Scientist: This site on a putative quinol monooxygenase mixes exposed hydrophobic side chains with charged groups and open loop backbone. How does an antibody Fv cover the greasy parts while satisfying the polar ones?

The target: MPVKIVAFLTPKPGREADLDTAVRAAVAGARTEPGNLRYDAWREKDGVRIVIDELYVDHDAVEAHRNAAHYIAFRGAAGDLLAGPPEVTVVEEIDVVA

The starting design: VH: DVQLQESGPSLVKPSQTLSLTCSVTGDSVRNIFLSWIRKFPGNRLEYMGFVYRERYINYNPSLKSRISITRDTSKNQYYLDLNSVTTEDTATYYCANNLLKYWGQGTLVTVSA VL: DIVLTQSPATLSVTPGNSVSLSCRASQSIENYVHWYQQKSHESPRLLIKYASKLASGIPSRFSGSGSGTDFTLSINSVETEDFGMYFCQQWINKQMTFGGGTKLEIK

Folding the sequences together gives this model.
């Protein structure tokens, strides 16, 4: 079963540029993964949050992502950059372009 | 459990299009990240391409001009078309899902006059 | 292209003995290596994923190790049903390639 994830990252005040840098590295790493079909970062238009749009071929691919060196590096950097824990939502399709 | 089964002609003439079907049971083709792989005489495996729905398509560059992978959701099937075949396309063709976790049984296709 | 070189090409072993099969990548592929077994007249069977994770339903006598460029599949105490072809496969950056295979045969 494919796994769709939407994540929200809230930077600490004054750390927005540093979070952008860390996120760009995370995006580059995620895109090397065999089981990752999408890993796109978006900025909230009227706010400071970064939105990550993720798609994985299955649950094993999500686990591989979470064990990857680039993910662990991002987790390490994010501790000092985020105002709170990432908000991670696993979602199901209602209507998605086939 | 997902099950995959290849079908199609066992003999194709040079310059024609090789057309194969992958029938899927146990899950919907909408949920399948499907790859085609072929095994040449001499046991060399070659990735041909993968498709997930309509937006996630990746073809082996060596085949890019000749290959098409499509699907029919109502029949729960994927299709492989390989244009302009030569005798060098003789191989056993496999479909496989999701990082090649489940493979079909394979179908031998011989290209000869 | 990332080339995977498997060695040896053929490995003869008496059942009960242990073996190791090598897969070497032409450049770093981190741990994105999977191992497959293919017996005569059968489809490939996934044994090891991500270099070292045992696939579901695979006997614990199979194990995998390595990272970067050098990877090993180990079979502890080979059984008669283990004879056949073994392939390594990588899929970094959506660029899938296979090794040439190792034939494991009875001595």
């Amino acid at each position: 079963m494919p796994v769709k994830i939407v994540a929200f990252l809230t930077p600490k005040p004054g750390r927005e540029a540093d979070l952008d840098t860390a996120v760009r590295a995370a995006v580059a790493g995620a895109r090397t993964e065999p089981g990752n079909l999408r890993y796109d970062a978006w900025r909230e238009k009227d706010g400071v949050r970064i939105v990550i749009d993720e798609l994985y071929v299955d649950h094993d691919a999500v686990e591989a992502h979470r064990n990857a060196a680039h993910y662990i590096a991002f987790r390490g950097a994010a501790g000092d950059l985020l105002a709170g824990p990432p908000e991670v939502t696993v979602v199901e399709e209602i209507d998605v372009v086939a | 459990d997902v099950q995959l089964q290849e079908s199609g002609p066992s003999l194709v003439k040079p310059s024609q299009t090789l057309s194969l079907t992958c029938s899927v049971t146990g899950d919907s083709v909408r949920n399948i990240f499907l790859s085609w792989i072929r095994k040449f005489p001499g046991n060399r495996l070659e990735y041909m391409g993968f498709v997930y729905r309509e937006r996630y398509i990746n073809y082996n560059p060596s085949l890019k001009s000749r290959i098409s992978i499509t699907r029919d959701t109502s029949k729960n099937q994927y299709y492989l078309d390989l244009n302009s075949v030569t005798t060098e396309d003789t191989a056993t063709y496999y479909c496989a899902n999701n990082l090649l976790k489940y493979w079909g049984q394979g179908t031998l296709v011989t290209v000869s006059a | 292209d990332i080339v995977l070189t498997q060695s040896p090409a053929t490995l003869s072993v008496t059942p009960g003995n242990s073996v190791s099969l090598s897969c070497r990548a032409s450049q770093s592929i981190e741990n994105y290596v999977h191992w497959y077994q293919q017996k005569s007249h059968e489809s490939p069977r996934l044994l090891i994923k991500y270099a070292s994770k045992l696939a579901s339903g695979i006997p614990s006598r199979f194990s995998g190790s390595g990272s970067g460029t050098d990877f090993t599949l180990s079979i502890n105490s080979v059984e008669t049903e283990d004879f056949g072809m073994y392939f390594c496969q990588q899929w970094i950056n959506k660029q899938m390639t296979f090794g040439g295979g190792t034939k494991l045969e009875i001595k």

Colleague: Every structure and change in binding here is computed, and none is measured. Numbering runs sequentially along each chain. Binder residues carry VH or VL, and all others belong to the target.

Scientist: VL Tyr32 rests against Glu33 and Pro34, and VL Trp91 against Pro34. What do VL Y32F and VL W91Y do?

Colleague: They are predicted to be harmless, but bring no gain and are not kept. Both new rings preserve those contacts, suggesting that this loop accepts different aromatic faces.

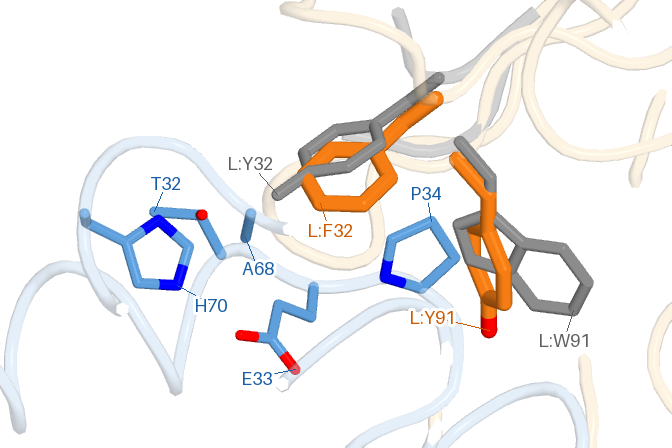
VL Y32F and VL W91Y near Glu33 and Pro34, with old side chains gray, new ones orange and target residues blue. Only one of the repeated predictions is pictured each time, with dashes for its possible hydrogen bonds; only those that persist from model to model count as bonds in the text.

Scientist: What about VL Y32L with VL I92Q, where the isoleucine only grazes Thr32?

Colleague: That variant is predicted to weaken binding greatly. It has no reliable bound structure, so blaming the lost ring is only an inference.

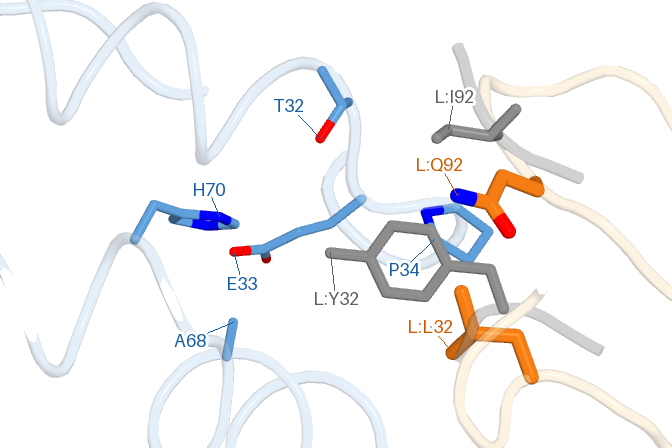
VL Y32L and VL I92Q near Thr32, Glu33 and Pro34.

Scientist: VH Tyr52 touches Pro2, Leu37 and Leu55, while VH Glu54 meets Ala98. How do VH Y52F and VH E54R fare?

Colleague: They are predicted to strengthen binding, and both carry forward. VH Phe52 retains Pro2 and Leu37, and VH Arg54 adds a backbone-to-backbone hydrogen bond with Ala98. Elsewhere, VH Lys101 pairs with Asp60 and VL Tyr32 hydrogen-bonds to Thr32. Phenylalanine may suit its nonpolar neighbours, and arginine the target's acidic tail, but their effects cannot be separated.

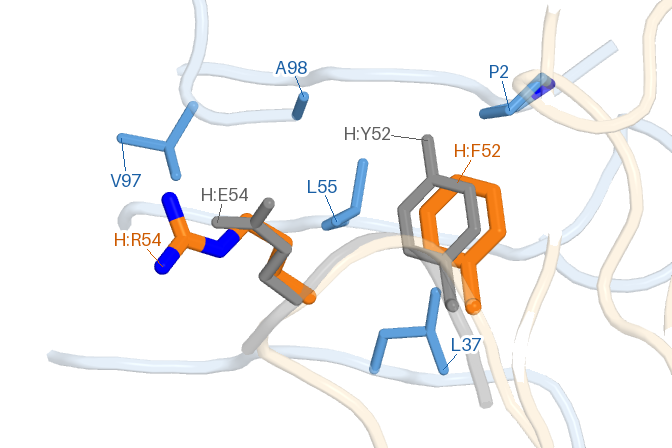
VH Y52F and VH E54R near Pro2, Leu37 and Ala98.

Scientist: VH Arg30 and VH Arg53 form salt bridges with Glu93. VH Tyr56 covers Leu37 and Leu55 and hydrogen-bonds to Arg38, while VH Leu99 touches Pro34, Gly35 and Val57. What follows from VH R30G, R53H, Y56T and L99I?

Colleague: The set is predicted to be very harmful, and the binder cannot be placed with confidence. Removing both partners of Glu93 is a plausible cause, though any of the four could contribute.

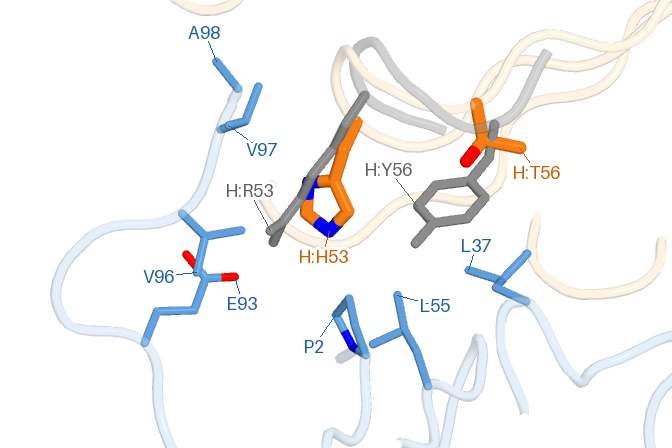
VH R53H and VH Y56T, overlaid on the earlier design's pose, near Leu37, Leu55 and Glu93.

Scientist: VH Phe33 lies against Leu37 and Val57, and VL Lys94 hydrogen-bonds to the backbone of Glu33 and Asn36. What about VH F33I with VL K94V?

Colleague: This is predicted to weaken binding sharply, leaving no dependable pose. Valine's side chain cannot donate hydrogen bonds, and branched isoleucine may fit poorly in place of the ring.

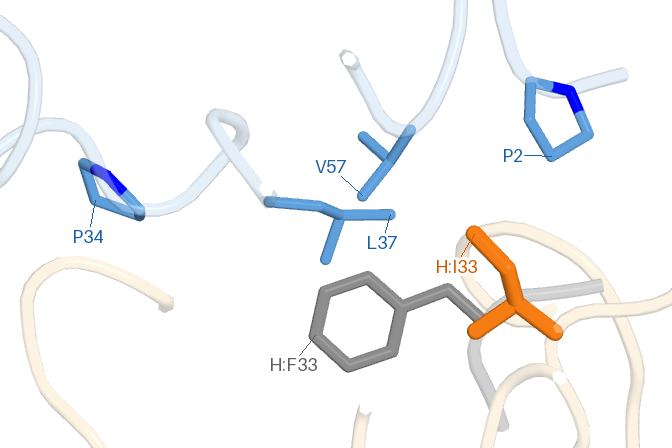
VH F33I near Leu37 and Val57.

Scientist: VH Asp27 just brushes Met1. Suppose VH D27Q accompanies VL Y32L, replacing the tyrosine that spans Thr32, Glu33 and Pro34?

Colleague: The pair is predicted to be harmful. VH Gln27 remains peripheral, while VL Leu32 loses the Thr32 hydrogen bond and the Glu33 contact. That points toward the leucine without isolating it.

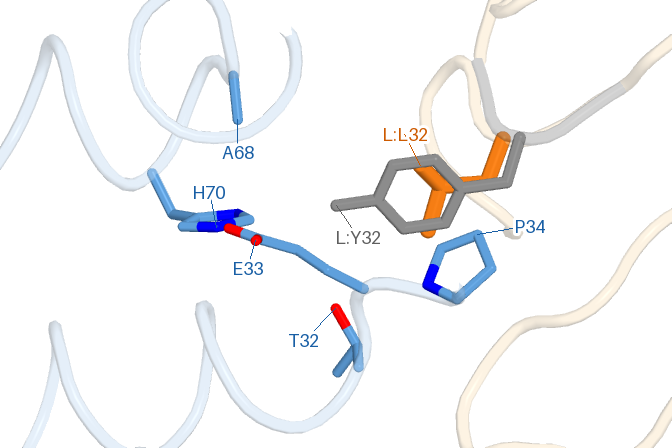
VL Y32L beside Thr32, Glu33 and Pro34.

Scientist: VL Ile29 makes no lasting target contact, and VL Glu30 skims Thr32 and His70. What do VL I29V and VL E30N do?

Colleague: They are predicted to be helpful and join the best design so far. VL Val29 stays off the target, VL Asn30 only grazes Thr32, and the VH Lys101 salt bridge disappears. The contacts do not explain the gain.

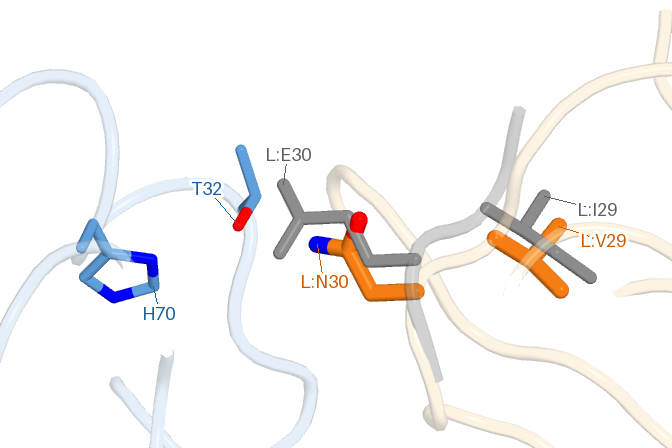
VL E30N and VL I29V with Thr32 and His70.

Scientist: Consider VH N31S, F33W and R54L with VL Y32H. In that order, the old residues touch Met1 and Pro2, Leu37 and Val57, Ala98, and Thr32 through Pro34.

Colleague: Together they are predicted to weaken binding greatly. Tryptophan may be too bulky, or histidine too polar for Pro34, but without a trustworthy complex the cause stays open.

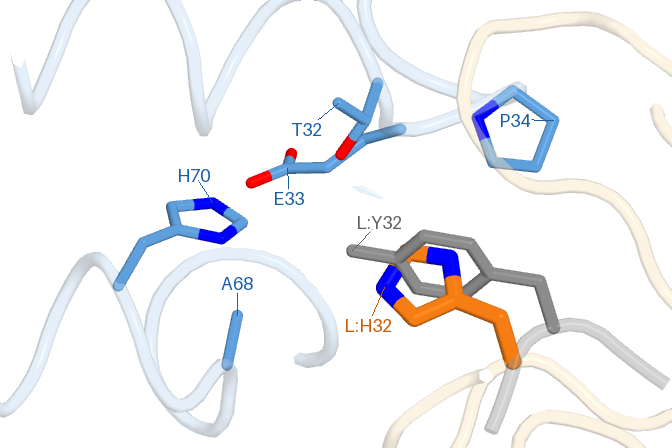
VL Y32H beside Thr32, Glu33 and Pro34.

Scientist: VH Arg55 sits near the like-charged Arg38, which hydrogen-bonds to VH Tyr56. VL Trp91 touches Pro34, and VH Leu34 has no regular target partner. What about VH L34V, R55E and Y56F with VL W91M?

Colleague: This variant is predicted to strengthen binding, and all four substitutions stay. VH Glu55 forms a salt bridge with Arg38. VH Phe56 gives up the hydrogen bond but still covers Leu37 and Leu55, and VL Met91 keeps Pro34. Turning repulsion into attraction is the likeliest reason, though it is not tested alone.

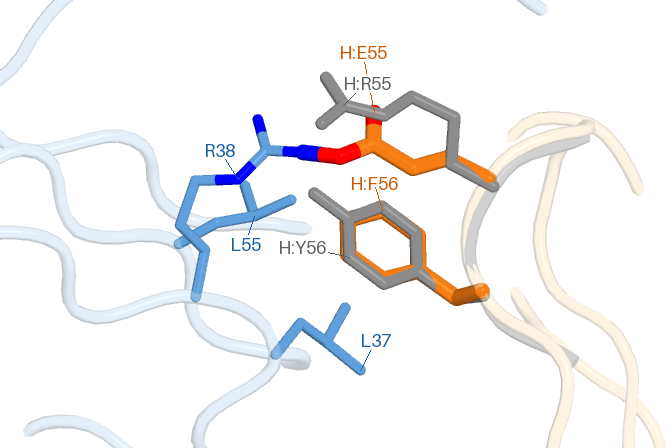
VH Y56F and VH R55E near Leu37, Arg38 and Leu55.

Scientist: VL Tyr50 leans on Ala64, and VL Asn93 lies against Thr32, their backbones hydrogen-bonded. How do VL Y50K and VL N93L fare?

Colleague: They are predicted to be very harmful, with no clear bound arrangement. Lysine may cover Ala64 poorly, and leucine could disturb the loop shape that allows the backbone bond.

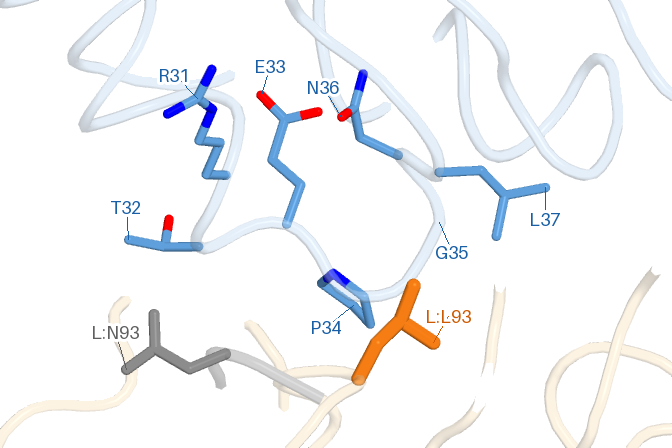
VL N93L, overlaid on the earlier design's pose, near Arg31, Thr32 and Glu33.

Scientist: VH Arg53 pairs with Glu93 and VH Glu55 with Arg38. VH Phe56 covers Leu37 and Leu55, and VL Tyr50 covers Ala64. What happens with VH R53G, E55L and F56L plus VL Y50M?

Colleague: The combination is predicted to weaken binding severely. The binder shifts, both salt bridges vanish, VH Leu56 retains only Leu37, and VL Met50 meets Pro34 instead. Nonpolar contact apparently cannot replace these charge pairs and rings.

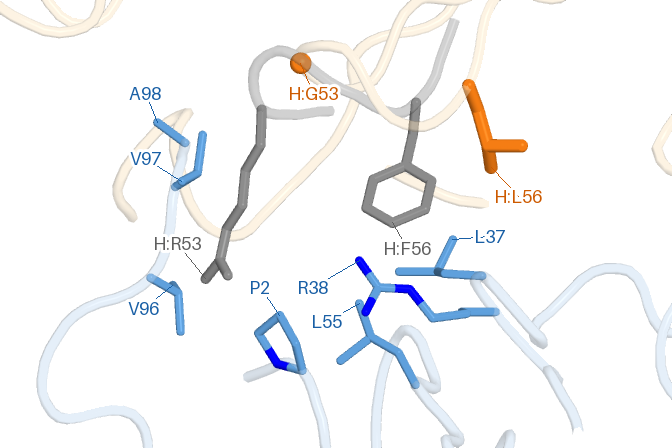
VH F56L and VH R53G near Leu37, Arg38, Leu55 and Ala98.

Scientist: VL Ile92 now rests on Thr32, while VL Met96 has no consistent target contact. What about VL I92F and VL M96Y?

Colleague: They are predicted to leave binding about the same and are not adopted. VL Phe92 still meets Thr32 and VL Tyr96 scarcely reaches Pro34, so the extra bulk seems to add little.

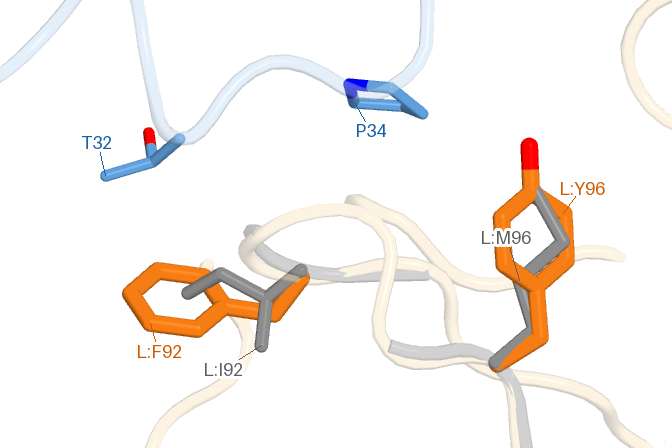
VL I92F and VL M96Y near Thr32 and Pro34.

Scientist: VH Asn31 touches Met1, and framework residue VL Lys49 pairs with Asp60. What do VH N31L and VL K49R do?

Colleague: They are predicted to be harmful. VH Leu31 keeps Met1, but VL Arg49 switches to Asp58. Conserving charge may not conserve useful geometry, or leucine may be less suited to the target's chain end.

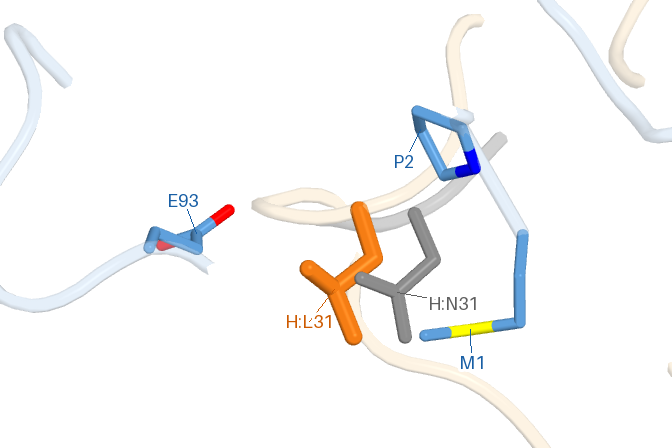
VH N31L near Met1, Pro2 and Glu93.

Scientist: VH Phe33 now contacts only Val57, and VL Tyr32 still spans Thr32 through Pro34. What about VH F33A with VL Y32T?

Colleague: That is predicted to weaken binding. VH Ala33 falls short of the target, and VL Thr32 keeps only Pro34. Other contacts rearrange, but the smaller side chains probably leave too much uncovered.

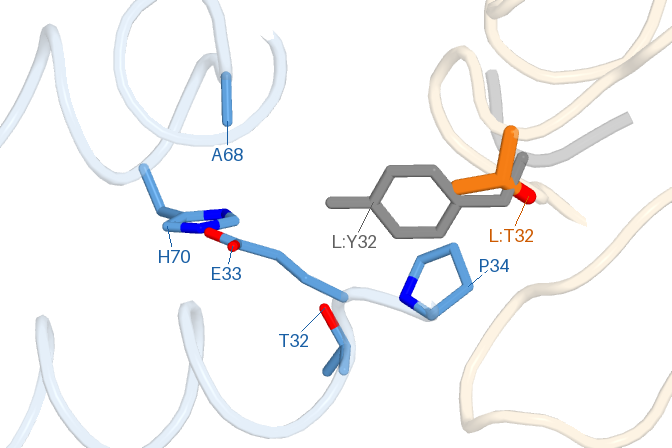
VL Y32T beside Thr32, Glu33 and Pro34.

Scientist: And VH F33M with VL I92L, where the old residues touch Val57 and Thr32 respectively?

Colleague: These are predicted to be helpful, giving a new best design so far. VH Met33 keeps Val57, while VL Leu92 only brushes Thr32. VH Asn98 gains Val57, VH Arg30 reaches Ala98, and VH Arg71 hydrogen-bonds to the Ala98 backbone as VH Arg54 lets go. Flexible methionine may let its neighbours settle, although the leucine could also contribute.

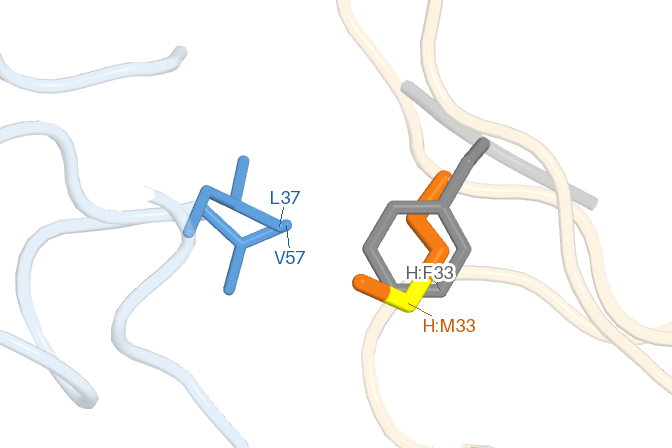
VH F33M near Leu37 and Val57.

Scientist: VH Arg30 pairs with Glu93 and VH Glu55 with Arg38. VL Tyr32 hydrogen-bonds to Thr32, and VL Lys94 to the Glu33 and Asn36 backbone. What about VH R30Y and E55Y with VL Y32L and K94D?

Colleague: The variant is predicted to be very harmful, and no convincing pose emerges. The new side chains cannot form those salt bridges, and aspartate probably repels the carbonyls that welcome lysine.

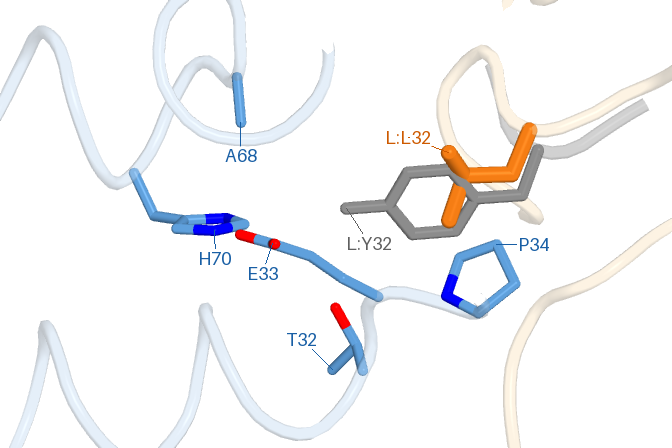
VL Y32L, overlaid on the earlier design's pose, near Thr32, Glu33 and Pro34.

Scientist: Which design is best overall?

Colleague: It combines VH F33M, L34V, Y52F, E54R, R55E and Y56F with VL I29V, E30N, W91M and I92L. It is predicted to bind far more strongly than the start, with a confidently modelled interface.

Its sequence: VH: DVQLQESGPSLVKPSQTLSLTCSVTGDSVRNIMVSWIRKFPGNRLEYMGFVFRREFINYNPSLKSRISITRDTSKNQYYLDLNSVTTEDTATYYCANNLLKYWGQGTLVTVSA VL: DIVLTQSPATLSVTPGNSVSLSCRASQSVNNYVHWYQQKSHESPRLLIKYASKLASGIPSRFSGSGSGTDFTLSINSVETEDFGMYFCQQMLNKQMTFGGGTKLEIK

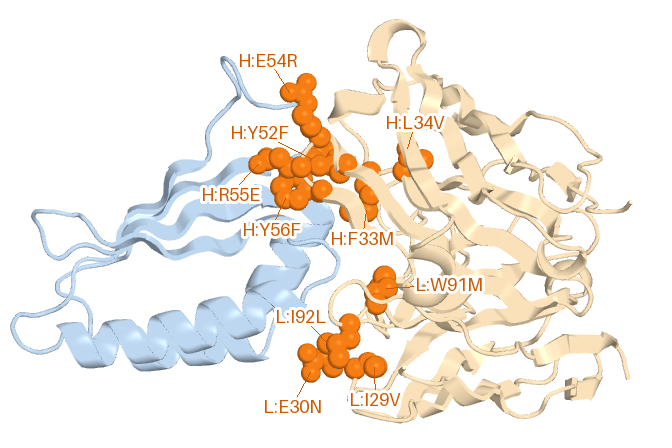
The final complex, with the target pale blue, the binder pale orange and side chains changed from the start as orange spheres.

Scientist: So what does this target want from a binder?

Colleague: The predictions favor nonpolar cover: VH Phe52 and VH Phe56 around Leu37, VH Met33 on Val57, and VL Tyr50 on Ala64. Around Pro34 they favor VL Tyr32, or possibly phenylalanine there, supported by VL Met91 and VH Leu99.

They also favor matched charges, with VH Arg30 and VH Arg53 facing Glu93, VH Glu55 facing Arg38, and VL Lys49 and VL Lys53 facing Asp60. VL Asn93 and VL Lys94 satisfy the exposed loop backbone.

Because the substitutions come in groups, individual lessons remain inferences. Still, the predictions argue against small or aliphatic replacements for VL Tyr32, tiny, beta-branched or very bulky residues at VH position 33, and stripping away the charged partners or backbone hydrogen bonds.